# Substitutions in a minibinder against a DUF1330 domain-containing protein

The target was a DUF1330 domain-containing protein from Gammaproteobacteria.

Target sequence: MAVIMVSTLKVKDWDLLAEYRKGAGPIVRGHGGELLGRSNAPECLHGTPADSVVLFRFPSREAVDVWLNDPEYAKLKPLRDRAADITLLVIDAPAP

Starting binder sequence: SLDQALRRVFVIAAEMAEDEEAAARAIRRALRRARREGSAEEILRLFERVARDFAERFPYFGFGGEEEELSAEEYLRRFNERYGDVVDEVLRQ

Predicted starting complex, target first:
Amino acid sequence: MAVIMVSTLKVKDWDLLAEYRKGAGPIVRGHGGELLGRSNAPECLHGTPADSVVLFRFPSREAVDVWLNDPEYAKLKPLRDRAADITLLVIDAPAP
Amino acid sequence: SLDQALRRVFVIAAEMAEDEEAAARAIRRALRRARREGSAEEILRLFERVARDFAERFPYFGFGGEEEELSAEEYLRRFNERYGDVVDEVLRQ
């Protein structure tokens, strides 16, 4: 069943984040990830703001695990971690 | 930092190159956030240096250009064509 991966970021280095995303985007899409939305300037209506928010739909919860364990993605993790403090959350997607 | 706040602006421009209206809105928000970290004068002084550094690092992130390597000067010219009014609105009012 489809899931939505929600990523919230506290960005440490915007140039490194752009570099990471250039490499990571094709890999996420290769695992069936579909970009639903992204903001590098989310409007905070209440609470603690994130610097960036990204939402992807994946075809299954298992596809998220396959992506996270992809050796090609693993090469990008040091860059990812230098670029931002990232929280990855998965929620059930509503039926189409 | 103010330097990072400005780099955020150029990341928005590069990632949203195909949607100038949405990019302009996000850039306005990012510049207003930068104003909380530095004066308009400080931001304008750093603006061209940060844009040049960004353009040299990501030569394939052209504004509306397909995989085109741009000089820093051409990058700045195209940025200002698209978003110069937003910059003036927030920084020079």

All structures and binding effects described here were computed, and none is an experimental measurement.

## The first helix and surrounding positions

Step 1 changed binder methionine 16 to glutamine and glycine 64 to methionine, at loop positions without stable target contacts. Compared with the starting design, the pair was predicted to enhance affinity, and both were carried forward. Gln16 grazed target Arg38, Ser39 and Asn40, while Met64 made no persistent contact. An amide may suit that polar patch, but such light contacts did not clearly explain the gain.

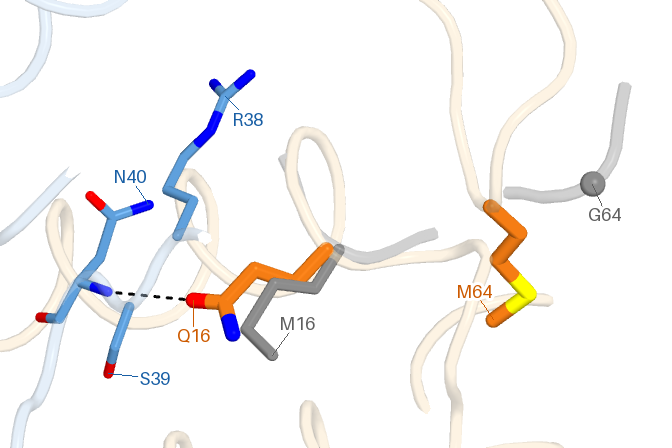
Methionine 16 to glutamine and glycine 64 to methionine, with old side chains gray, new ones orange, and target Arg38, Ser39 and Asn40 blue. Each close-up shows one of several predicted models, with close polar atoms joined by dashes; the description keeps to bonds found in a majority of the models.

Step 2 changed glutamine 4 to tyrosine in helix 1 and arginine 29 to asparagine in helix 2. Gln4 had rested against target Asp13 and Trp14, hydrogen-bonding to the Trp14 backbone. Binder Arg29 had touched target Ala41 and Glu43, hydrogen-bonding to the Ala41 backbone. Introduced into the best design so far, the substitutions produced a large loss in predicted binding and were discarded. The variant could not be placed reliably, perhaps because neither replacement could reproduce the original hydrogen-bond geometry.

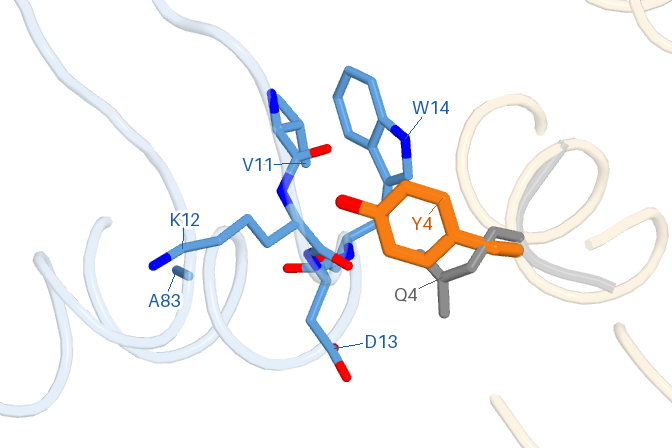
Glutamine 4 to tyrosine, shown with target Lys12, Asp13 and Trp14.

Step 3 changed glutamine 16 to leucine and glycine 62 to tyrosine, both in loops. Gln16 had brushed target Arg38, Ser39 and Asn40, whereas Gly62 had no regular partner. The model suggested that the pair severely hindered recognition, and it was dropped. No dependable complex emerged. Leucine may have matched the polar patch poorly, or the other loop may have needed glycine's backbone freedom.

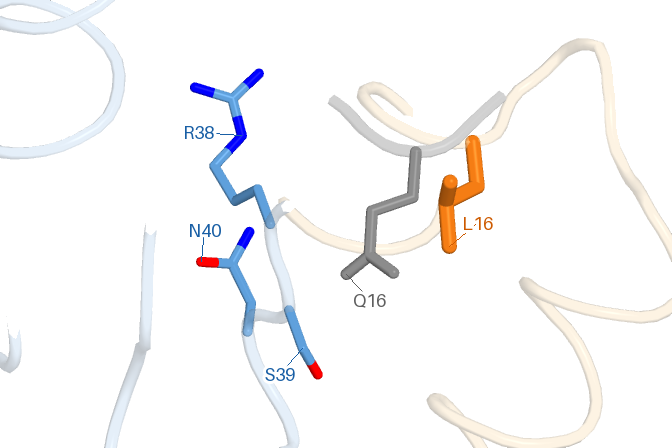
Glutamine 16 to leucine, beside target Arg38, Ser39 and Asn40.

Step 4 changed valine 11 to isoleucine and glutamate 15 to leucine in helix 1. Val11 had lain against target Trp14, and Glu15 had formed a salt bridge with target Arg21 and a hydrogen bond with Asn40. The pair was predicted to reduce affinity sharply and was not kept. The binding mode became uncertain. Leucine can supply neither polar interaction, although crowding of target Trp14 by the larger isoleucine was also possible.

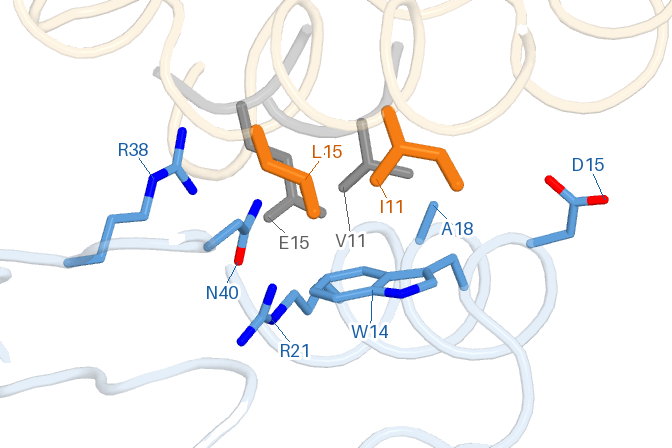
Valine 11 to isoleucine and glutamate 15 to leucine, with target Trp14, Arg21, Arg38 and Asn40.

Step 5 changed arginine 8 to isoleucine in helix 1 and phenylalanine 61 to glutamate in a loop. Arg8 had leaned on target Trp14 and hydrogen-bonded to the backbones of Asn40 and Asp51, while Phe61 had touched target Ala18. The substitutions produced a large loss in computed binding and were rejected. No trustworthy placement was found. Isoleucine lacks arginine's reach and side-chain hydrogen-bond donors, and glutamate brought charge to a nonpolar contact, so either could have been responsible.

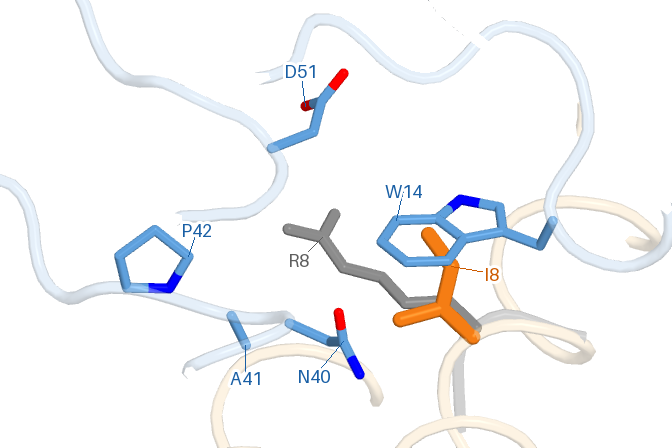
Arginine 8 to isoleucine, shown with target Trp14, Asn40 and Asp51.

## Around target Asp15 and Arg29, and the binder's framework

Step 6 changed alanine 30 to tryptophan in helix 2 and phenylalanine 58 to isoleucine in a loop. Ala30 had grazed target Ala41, and Phe58 had lain across Asp15, Ala18 and Glu19 on a target helix. Modelling suggested that the pair greatly hindered recognition, and it was set aside. The new contacts could not be assigned. Tryptophan may have been too bulky, or isoleucine may have covered the helix less well than a flat ring.

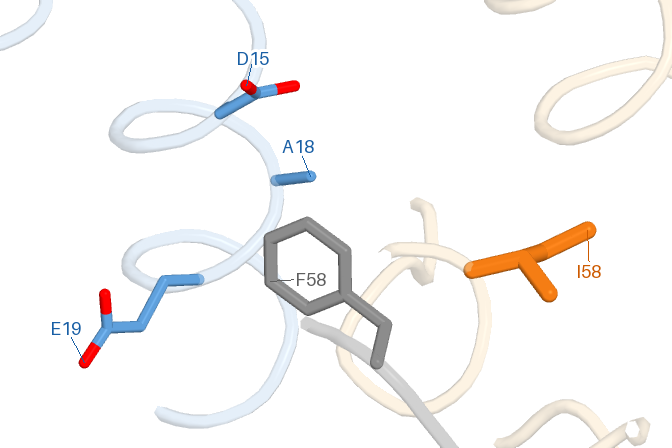
Phenylalanine 58 to isoleucine, beside target Asp15, Ala18 and Glu19.

Step 7 changed tyrosine 75 to phenylalanine in helix 4, at a position with no lasting target contact. Compared with the best design so far, this substitution was predicted to enhance affinity, and it was retained. Phe75 did not engage the target either, so contacts did not explain the result. Removing the hydroxyl may have improved packing within the binder.

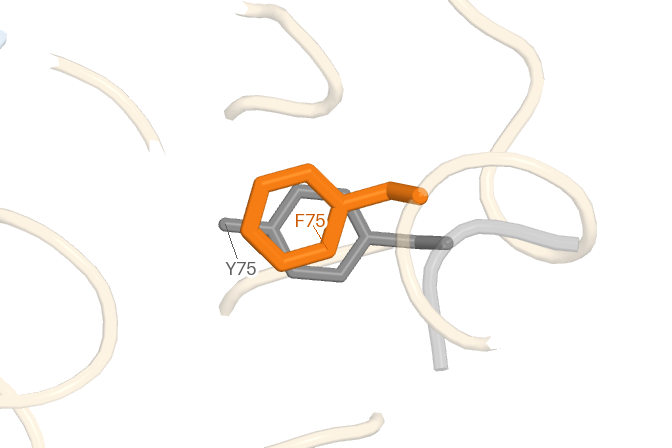
Tyrosine 75 to phenylalanine, with no target residue near enough to be drawn.

Step 8 changed arginine 7 to asparagine in helix 1 and glutamate 66 to valine in a loop. Arg7 had packed against target Asp15 and Glu66 against target Arg29, each forming a salt bridge. The substitutions produced a large loss in predicted binding and were discarded. The complex was poorly defined. Both replacements were shorter and neutral, making lost charge pairing a plausible cause.

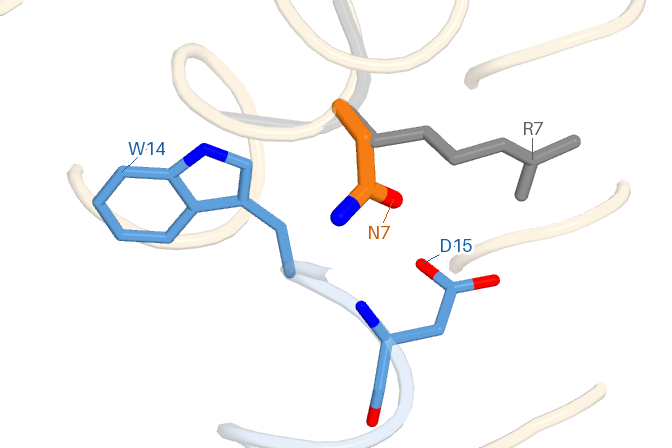
Arginine 7 to asparagine, shown with target Trp14 and Asp15.

Step 9 changed aspartate 53 to tyrosine in helix 3, where Asp53 had sat near the similarly charged target Asp15. The model suggested that this severely hindered recognition, so Asp53 stayed. No reliable arrangement was obtained, despite removal of an apparent repulsion. The ring may have crowded the site, or the aspartate may have helped position binder Arg7 and Arg57, which both paired with target Asp15.

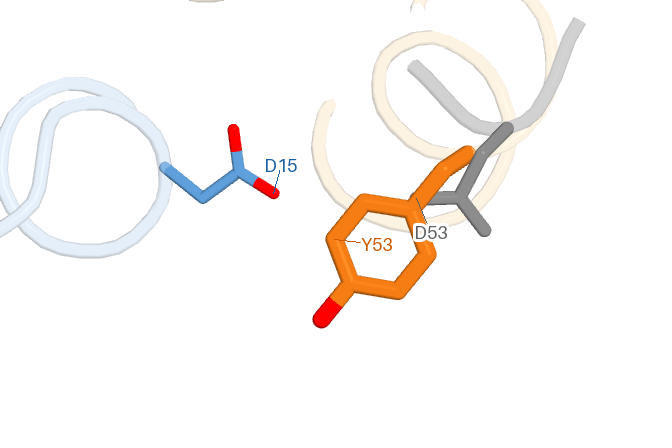
Aspartate 53 to tyrosine, shown with target Asp15.

Step 10 changed arginine 8 to phenylalanine and glutamate 66 to aspartate. Arg8 had touched target Trp14 and Ala41 and bonded to the Asn40 and Asp51 backbones, while Glu66 had paired with target Arg29. The combination was predicted to reduce affinity greatly and was dropped. Its placement was uncertain. Phenylalanine cannot replace arginine's hydrogen bonds, making it a likelier cause than the charge-conserving aspartate, although neither was tested alone.

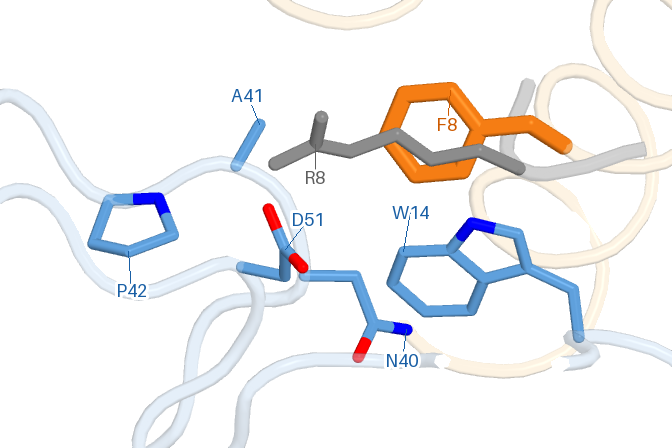
Arginine 8 to phenylalanine, with target Trp14, Asn40, Ala41 and Asp51.

Step 11 changed glutamate 66 to glutamine, again at the loop residue salt-bridged to target Arg29. Introduced into the best design so far, it produced essentially no net change in predicted binding and was not adopted. Gln66 still lay against target Arg29, without the salt bridge. That charge pair therefore appeared dispensable, suggesting that the loss in step 8 arose from position 7 or from valine's shape.

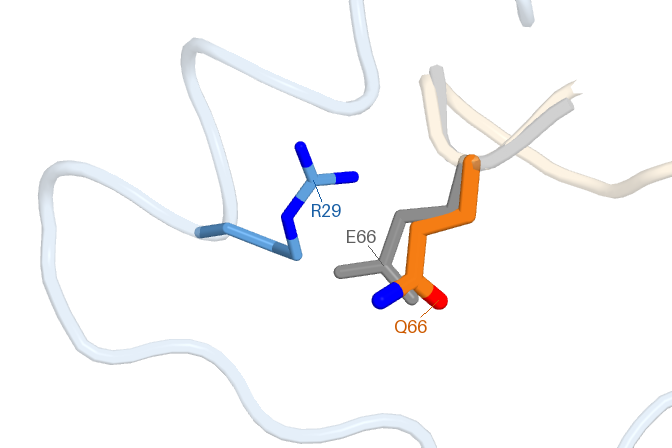
Glutamate 66 to glutamine, beside target Arg29.

Step 12 changed arginine 7 to lysine, at the helix 1 residue paired with target Asp15. The model suggested that this hindered recognition, and Arg7 was kept. Lys7 preserved both the packing and the salt bridge, and binder Asp53 no longer lay close to target Asp15, so the contacts offered no obvious explanation. Arginine's broad guanidinium group may hold the carboxylate in a better geometry than lysine's amine.

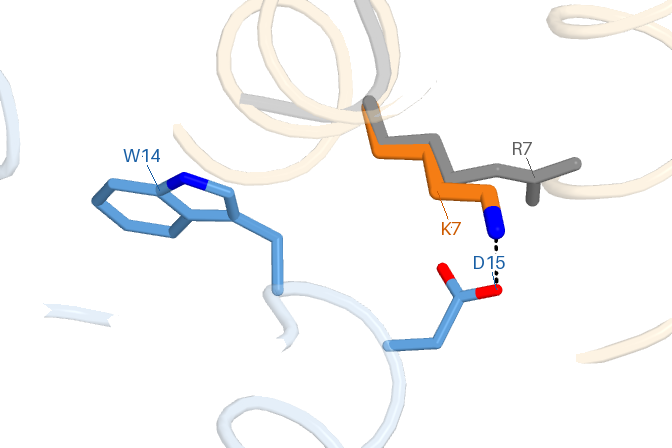
Arginine 7 to lysine, beside target Trp14 and Asp15.

## The target's Asn40 loop and the binder's long loop

Step 13 changed alanine 24 to serine and alanine 30 to glutamate in binder helix 2. Neither alanine consistently touched the target in the best design so far. The pair was predicted to enhance affinity and was carried forward. Ser24 made no stable contact, and Glu30 only brushed target Ala41, leaving the gain largely unexplained. Glutamate might have steadied nearby arginines on its own helix.

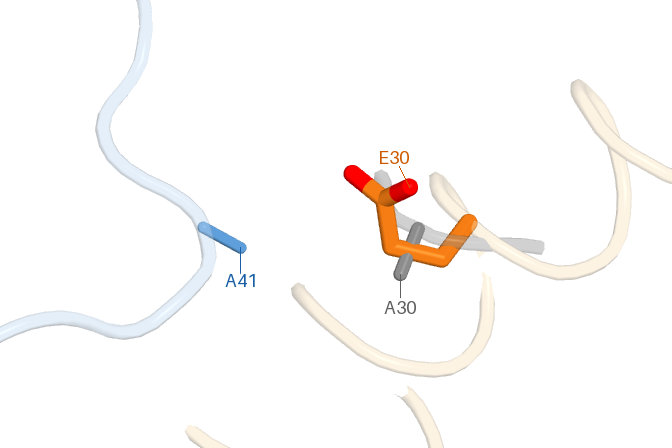
Alanine 30 to glutamate, beside target Ala41.

Step 14 changed phenylalanine 54 to tyrosine in helix 3 and glutamate 66 to aspartate in the long loop after it. Phe54 had grazed target Asp15, and Glu66 had been salt-bridged to target Arg29. Together they produced a gain in predicted binding, and both were retained. Tyr54 lightly touched target Asp15 and Ala18, Asp66 kept only a glancing contact with target Arg29, and binder Tyr60 gained a hydrogen bond to the target Ala18 backbone. The loop may have settled more favorably, though neither substitution could be credited alone. Tolerance of Asp66 here also pointed toward Phe8 as the problem in step 10.

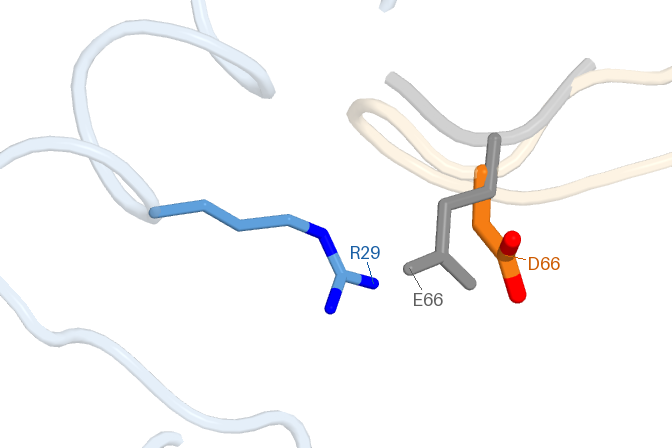
Glutamate 66 to aspartate, beside target Arg29.

Step 15 changed arginine 8 to isoleucine and methionine 64 to asparagine. Arg8 had maintained its contacts with target Trp14, Asn40 and Asp51. By this stage, Met64 was nestled against target Arg21, Ala24, Gly25 and Phe56, with its backbone hydrogen-bonded to target Arg29. Modelling suggested that the pair severely hindered recognition, and it was rejected. No credible bound structure resulted. Besides the removal of arginine's hydrogen-bond donors, a short, polar asparagine probably suited this largely nonpolar surface poorly.

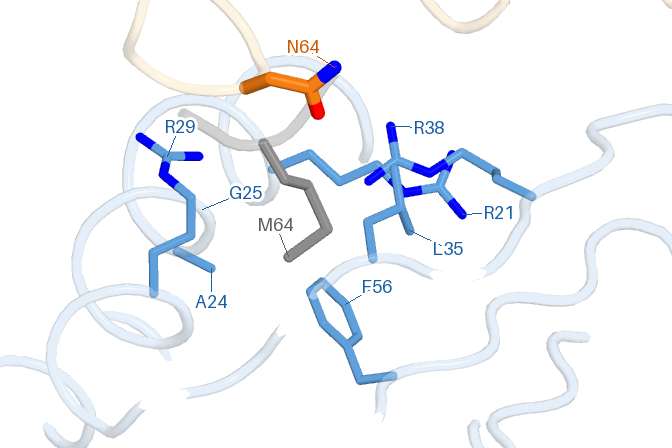
Methionine 64 to asparagine, with target Arg21, Ala24, Gly25, Arg29 and Phe56.

Step 16 changed arginine 8 to valine and glutamine 16 to methionine. Both original residues had hydrogen-bonded to the target Asn40 backbone, and Arg8 had also engaged target Trp14 and Asp51. Compared with the best design so far, the pair was predicted to reduce affinity sharply and was discarded. Val8 still packed against target Trp14 and Met16 skimmed Arg38 and Asn40, but the hydrogen bonds were gone. Binder Tyr60 also lost its hold on target Ala18 and Lys22, and Phe63 its backbone bond to target Arg29. New packing of binder Val11 against target Asn40 and a salt bridge from binder Glu67 to target Lys22 apparently could not compensate.

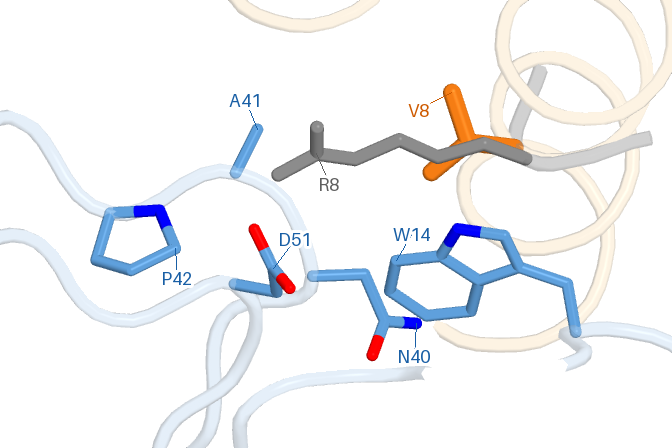
Arginine 8 to valine, with target Trp14, Asn40 and Asp51.

## The whole interface

The best design overall came from step 14. It had a confidently modelled interface and was predicted to bind far better than the start, from which it differed by Gln16, Ser24, Glu30, Tyr54, Met64, Asp66 and Phe75.

Final binder sequence: SLDQALRRVFVIAAEQAEDEEAASRAIRRELRRARREGSAEEILRLFERVARDYAERFPYFGFMGDEEELSAEEFLRRFNERYGDVVDEVLRQ

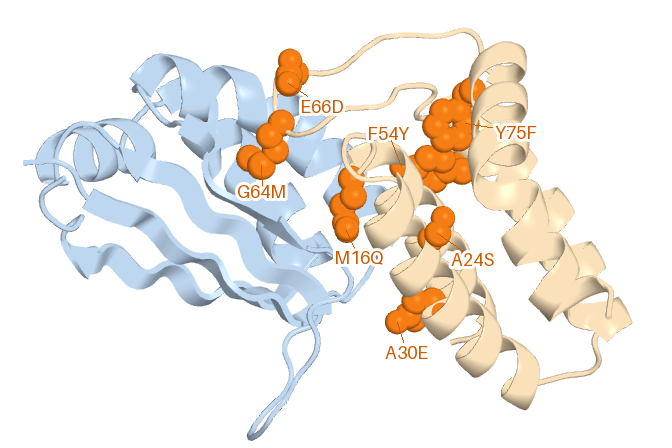
The final complex, with the target pale blue, the binder pale orange and side chains that differ from the start as orange spheres.

The predictions favored a first helix combining packing against target Trp14, through Gln4, Arg8 and Val11, with polar side chains that reach the target backbone. Binder Arg8, Gln16 and Arg29 supplied such hydrogen bonds around target Asn40 and Ala41. Favored designs also matched charges, with Arg7 and Arg57 facing target Asp15, and Glu15 facing target Arg21. In the long loop they carried large aromatic or nonpolar residues: Phe58 and Tyr60 along the target helix, and Phe63 and Met64 against target Arg21 and Phe56. Position 66 accepted glutamate, glutamine or aspartate, and phenylalanine was preferred to tyrosine at position 75, outside the interface.

The predictions argued directly against lysine at binder position 7 and tyrosine at position 53. They also disfavored every variant with a hydrophobic replacement for Arg8, Glu15 or Gln16, or a smaller replacement for Phe58 or Met64, although each of those was tested only alongside another substitution.